Engineer: The target is bacteriophytochrome heme oxygenase: MQRLKSETRPHHERTEAQVRLMDPDLTPTAYRRHLEALHGFYAPLETRLAGLGLDAVAGLSVHARWKVPLLVEDLRALGHDDASLARLPRCGELPSLAGVPEALGCLYVLEGSTLGGQLILRHLRRHFDGTPLGPFAFFRAYGDDVGPRWRAFGEAVNQASVAAADDAFDSRAVKGAQDTFDAFAAWLRREQAHASVSA
The starting minibinder is: MDLDVLLEFSAEDFEKAFNEALDELVDVIYESKKKGYSKEQVLSKARDAMLKFIEENNLEGFKDEFFEFVEDYVDWEI

Here is the predicted structure of the unmutated complex.
């Protein structure tokens, strides 16, 4: 956990610069487009993560950490159906995630976003007060369990590093997190550029 | 914090306290970002709020865990 935090700071800062959900002039249309972009990244990424054998990581409980269902709930509340969800653009330039250490680095980014999601949730509820945009389920994430689940994730990562007894494990996890931040930032930039052309 | 207070604290009580700590941090960070405080100012305010939370809930035995969470969360957001 310590190396994940210290060695990904520039990547995290660059990615946060692309998240515009805290803007004081955020429109319902900009909110909808950002959720569509999040779905386009999370949907193919979580499918890849599901294929990496993470169920074998003690204390991770990866099957309880999927967020695409939460994005689908919020997008349906904005008027999406199965056909329109299927037509949403998907990111084709995902992190390679060669194995479990890189996948844990990727999950560090996705699980850490549940902390940031609490600030965004508070802003959205205040900013859109009186406008029924939906439950904000993605930003609510685990609800009352966000803190405990973040701690459990950190413990699972540290235990996996110790259990592997492999000097390369931590560096591979850092690489997975760096690549995930960079892929996410690049995707958000692309989707924002499309929004500006369409406006 | 003495061990007797720690032994009276159930696993459910700890999880509830940890989630309430997150809610307190969200309030501090959100309002601090709206006011445009520096990272150092935000961290100072978050630590002060967490010290008060620890004292009010008799959580001195978990102080290191809560401060690690404060630092992680502020560092994640700022």

Analyst: Every structure and binding effect we discuss is computed, not measured.

Engineer: The first step is F18→L with W76→Y, in a binder that has no reliable docked pose and so no known contacts. True or false: the pair weakens predicted binding.

Analyst: False; it barely shifts. Binder L18 now rests on target G147 and P148. Binder Y76 lies against target H12, Y108, G112 and W150, with a backbone hydrogen bond to H12. These contacts bring no clear gain, so the parent sequence stays.

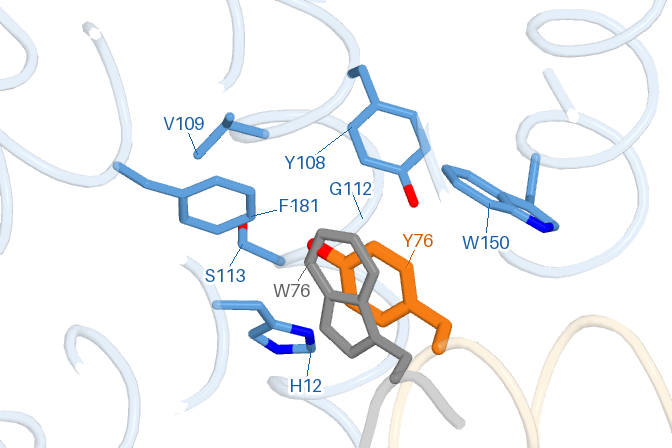
W76→Y near target H12, Y108, G112 and W150, with the old side chain gray, the new one orange and target residues blue. Only one of the repeated predictions is pictured each time, with dashes for its possible hydrogen bonds; some don't hold up in repeat predictions, and the text doesn't count them.

Engineer: Does D27→F with W76→M, again without known contacts, strengthen the predicted hold on the target?

Analyst: No, predicted binding gets weaker, and both are dropped. The placement remains uncertain, so contacts cannot say why.

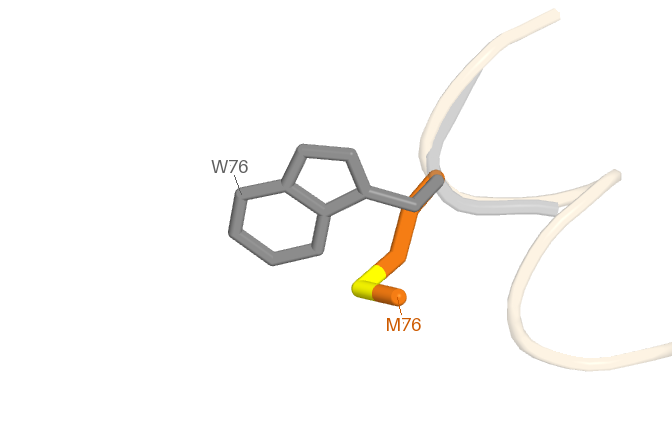
W76→M, with the old binder overlaid on the new pose and no target residue near enough to draw.

Engineer: If W76→N were built alone, would it beat the parent sequence?

Analyst: Probably not; it is predicted to fall short and is set aside. No dependable pose emerges, though losing a large aromatic surface may be the cost.

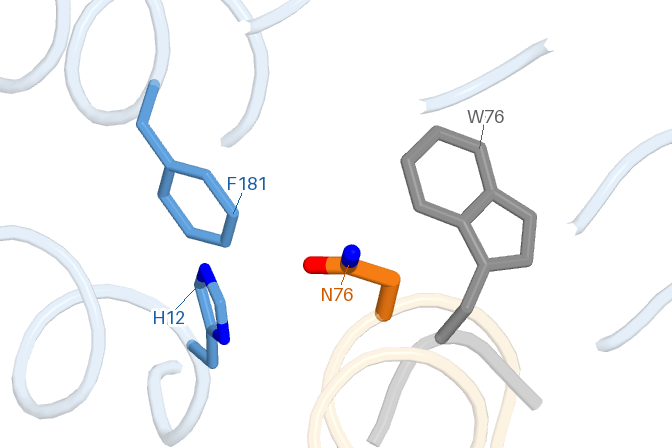
W76→N near target H12 and F181, with the old binder overlaid.

Engineer: Binder Y73, in helix 4, has no established partner either. True or false: Y73→Q weakens predicted binding.

Analyst: True, so Y73 stays. The docking is still unresolved, and I can only infer that the ring is useful there.

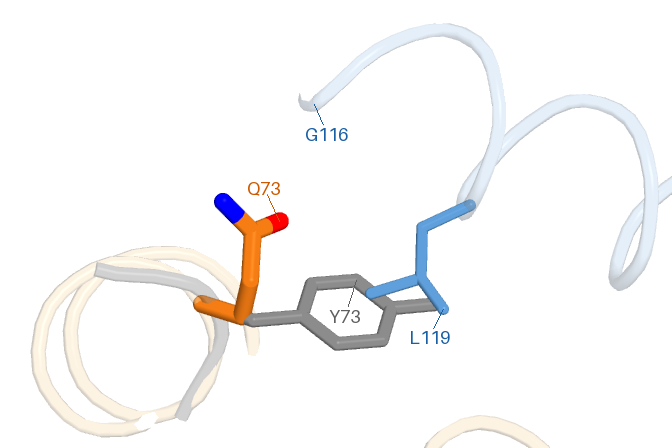
Y73→Q near target G116 and L119, with the old binder overlaid.

Engineer: Does F18→D with D23→L, both in the still unplaced helix 2, strengthen predicted binding?

Analyst: No, it gets weaker, and neither is kept. Without a trustworthy pose, I cannot apportion the loss.

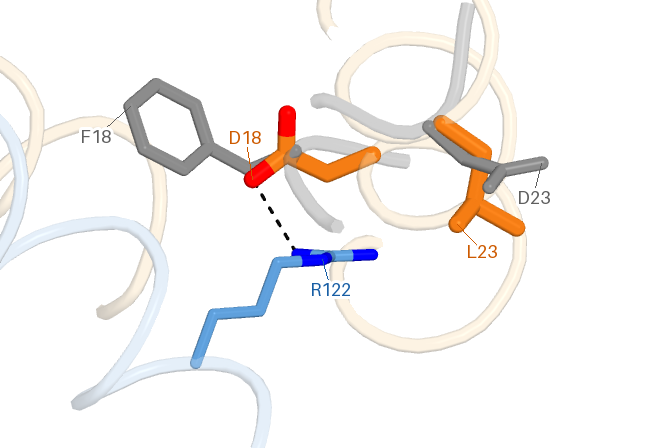
F18→D and D23→L, with target R122 drawn and the old binder overlaid.

Engineer: Would a variant with E15→M and L22→S, on that same helix, beat the parent sequence?

Analyst: Probably not; the predictions put them about even. The binder still finds no definite position, and the parent sequence is unchanged.

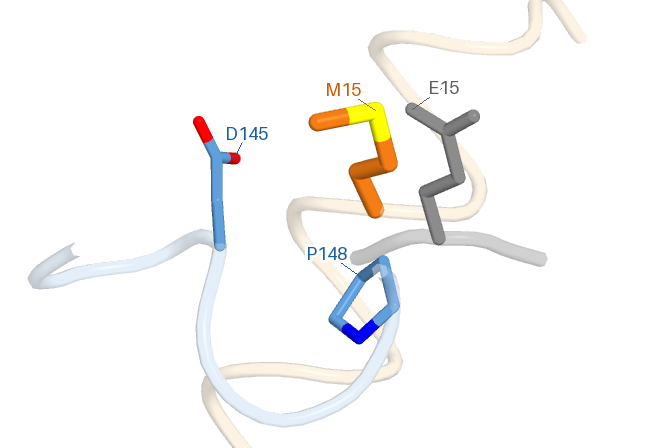
E15→M near target D145 and P148.

Engineer: Binder N19 also lacks known contacts. True or false: N19→R weakens predicted binding.

Analyst: False, predicted binding strengthens, and R19 enters the parent sequence. It leans on target D144 and forms a salt bridge with D145. A long, positive side chain suits this acidic pair and plausibly helps locate the binder.

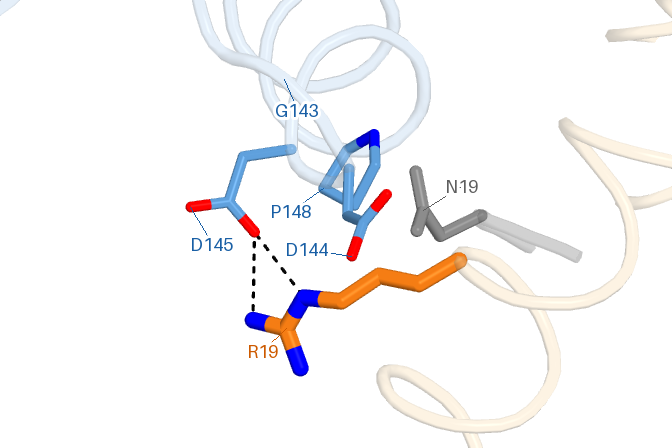
N19→R beside target D144, D145 and P148.

Engineer: In this parent sequence, binder F18 sits on target G147 and P148. Does F18→Y strengthen the predicted hold?

Analyst: Yes, and it is carried forward. The pose moves, bringing Y18 against target D144. Binder R19 leaves D144 and hydrogen-bonds to target Q118, close to the like-charged R125. Tyrosine's hydroxyl may suit this polar edge, but the rearrangement obscures the cause.

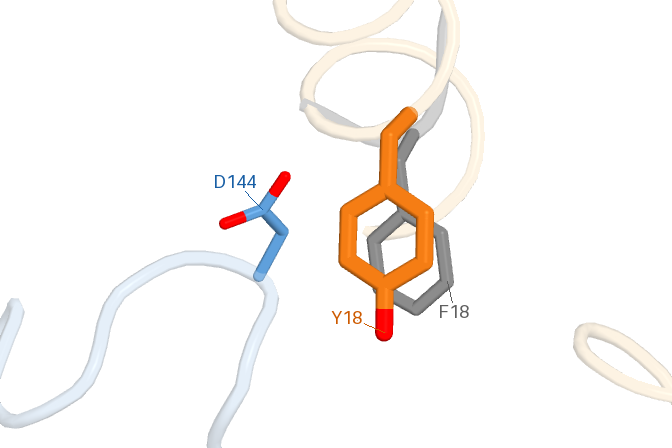
F18→Y beside target D144, with the old binder overlaid.

Engineer: Binder L22 only grazes target Q118, and binder E77 sits near the like-charged target E16. Would L22→T with E77→D beat the parent sequence?

Analyst: Most likely, yes, by the predictions, so both stay. T22 has no lasting contact. D77 rests against E16 and makes a backbone hydrogen bond with it, although their charges still oppose the pairing. The pose shifts again: binder F14 meets target R151, and binder R19 returns to target D144 and D145. That resettling may matter more than either side chain.

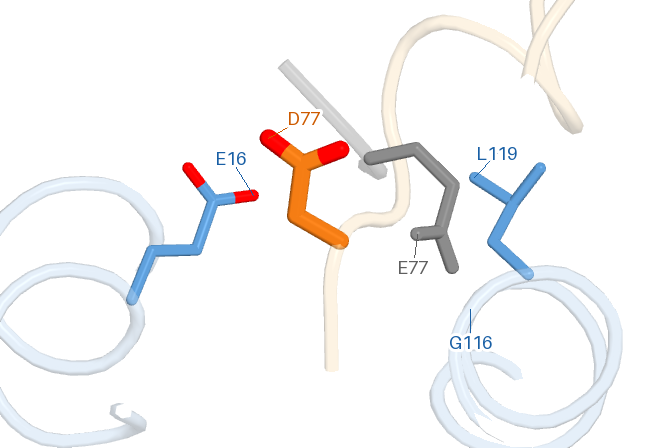
E77→D near target E16, G116 and L119, with the old binder overlaid.

Engineer: Binder E15 touches target P148, and D77 has those contacts with target E16. True or false: E15→D with D77→S weakens predicted binding.

Analyst: False, it strengthens, and both are kept. D15 still touches P148, while S77 rests on target L119. Binder Y18 gains target R151, and R19 gains P148. Removing an acid from beside E16 probably eases repulsion, though neither mutation is isolated.

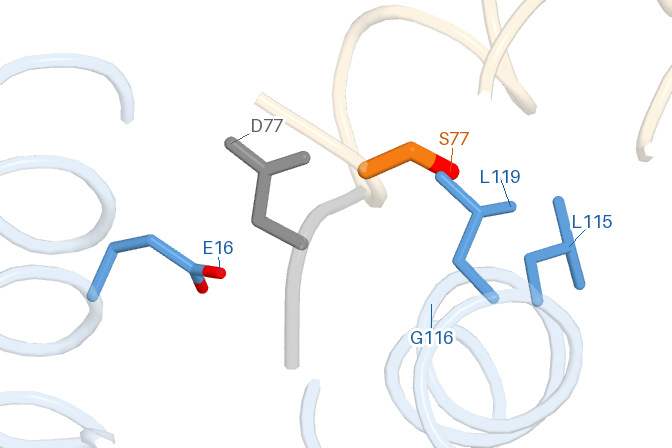
D77→S near target E16, L115, G116 and L119.

Engineer: Binder F69 contacts target G147, and binder Y73 covers target L115 and Q118. Does F69→V with Y73→S strengthen predicted binding?

Analyst: No, it gets weaker, so both are discarded. V69 loses steady contact, and S73 hardly reaches L115. The smaller side chains probably leave this largely nonpolar patch uncovered, which fits the earlier loss with Y73→Q.

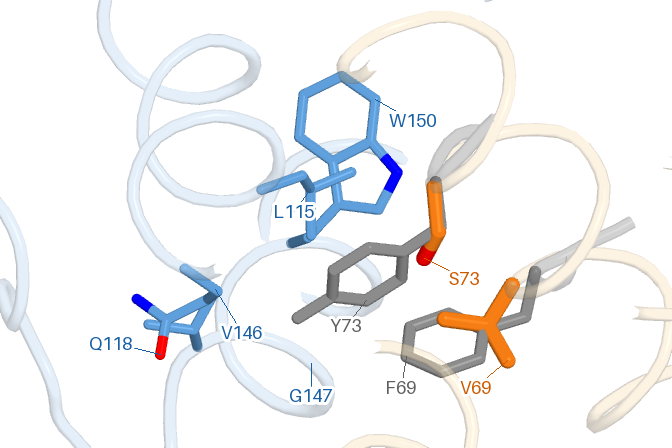
F69→V and Y73→S near target L115, Q118, G147 and W150.

Engineer: Binder D15 touches target P148. Binder Y30 lies against target M22, R122, H123 and R126, hydrogen-bonding to H123. Would D15→G with Y30→R beat the parent sequence?

Analyst: Probably not; it is predicted to fall far short, and neither is kept. G15 only brushes target D144 and P148. R30 gives up the ring's contacts and puts positive charge near target R126, which also loses its salt bridge to binder E31. Lost packing and repulsion are likely causes, but glycine may also loosen the helix.

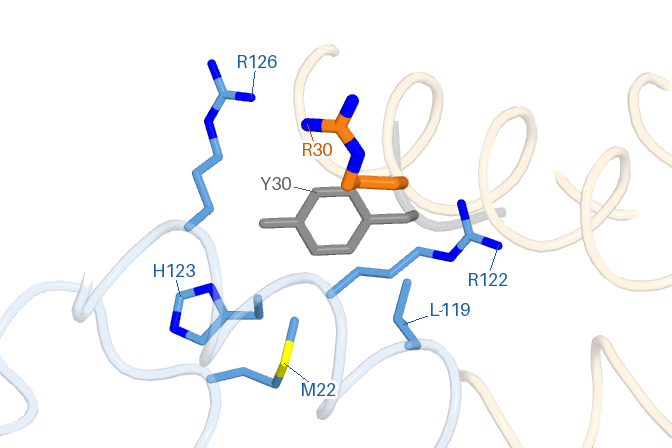
Y30→R near target M22, R122, H123 and R126.

Engineer: Back to binder F69, on target G147, and Y73, on target L115 and Q118. True or false: F69→Y with Y73→F weakens predicted binding.

Analyst: False, it strengthens, and both join the parent sequence. Y69 reaches target L115 and W150 as well as G147, and F73 adds target L119. Both positions stay aromatic, and moving the hydroxyl may fit the rings better against the leucines and tryptophan.

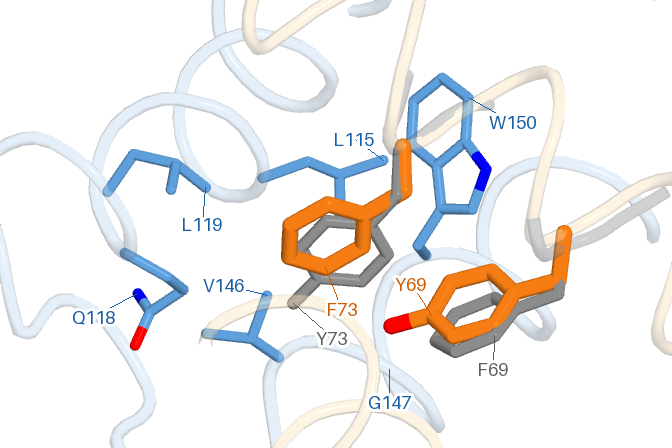
F69→Y and Y73→F near target L115, Q118, L119, G147 and W150.

Engineer: Binder W76 now nestles among target H12, Y108, V109, G112, S113, L115 and F181, while I78 skims target E16. Does W76→N with I78→F strengthen the predicted hold?

Analyst: Yes, and both are carried forward. N76 touches target G112 and makes a backbone hydrogen bond with target Q18, while F78 just grazes target T15 and Q18. Binder E68 gains a backbone hydrogen bond and E71 a salt bridge, both with target K5, and binder D75 meets target R9. Shedding tryptophan may let helix 4 settle toward those basic residues. Yet W76→N alone weakened the starting binder's predicted binding, so any benefit seems to depend on F78 or the intervening mutations.

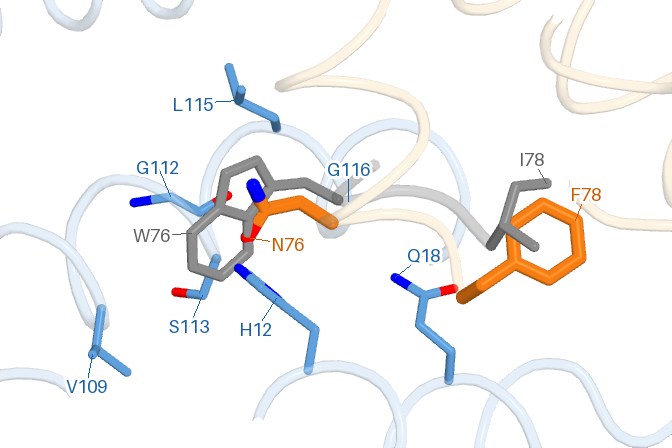
W76→N and I78→F near target H12, Q18, G112 and L115.

Engineer: Binder R19 touches target D144 and P148 and pairs with D145, while binder E71 pairs with target K5. Would R19→P with E71→D beat the parent sequence?

Analyst: Probably not; predicted binding is far weaker, so both are rejected. Neither new residue keeps a steady contact, the pose moves, and binder E65 loses its salt bridge with target R151. Proline removes the positive charge and may distort helix 2, while aspartate may be too short to reach K5. Their shares cannot be separated.

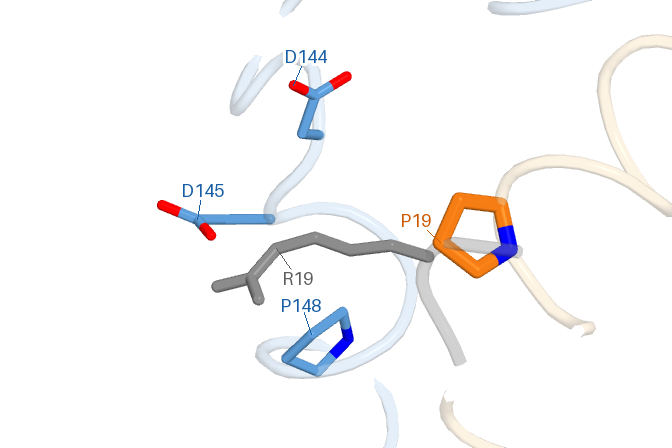
R19→P near target D144, D145 and P148.

Engineer: Which design comes out best?

Analyst: The one made by W76→N with I78→F, which also carries E15→D, F18→Y, N19→R, L22→T, F69→Y, Y73→F and E77→S. It has a confidently modelled interface and far better predicted binding than the start.
Its sequence is: MDLDVLLEFSAEDFDKAYREATDELVDVIYESKKKGYSKEQVLSKARDAMLKFIEENNLEGFKDEFFEYVEDFVDNSF

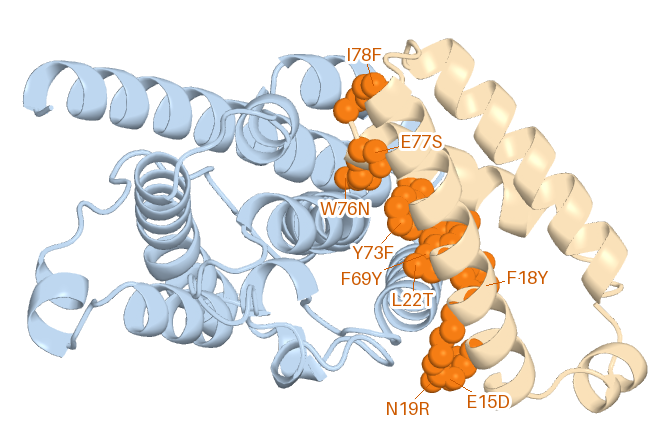
The final complex, with the target pale blue, the binder pale orange and side chains that differ from the start as orange spheres.

Engineer: What does this target want from a binder?

Analyst: The predictions favor two helices with aromatic packing bordered by complementary charges. On binder helix 2, they favor arginine at 19 for target D144 and D145, and tyrosine at 18 for target G147, P148 and R151; each improved predicted binding on its own. Binder Y30 covers target M22, R122, H123 and R126, with the acids D27 and E31 pairing with those arginines.

On helix 4, they favor rings at 69 and 73 over target L115, Q118 and W150. Binder acids E65, E71, D72 and D75 meet target R151, K5 and R9, and a small, neutral residue at 77 appears to suit the area near target E16. Tryptophan at 76 is dispensable in the later setting, despite its broad contact.

They disfavor replacing the rings at 69 and 73 with small side chains, putting positive charge at 30, and introducing glycine or proline into helix 2, although those lessons come mostly from paired mutations.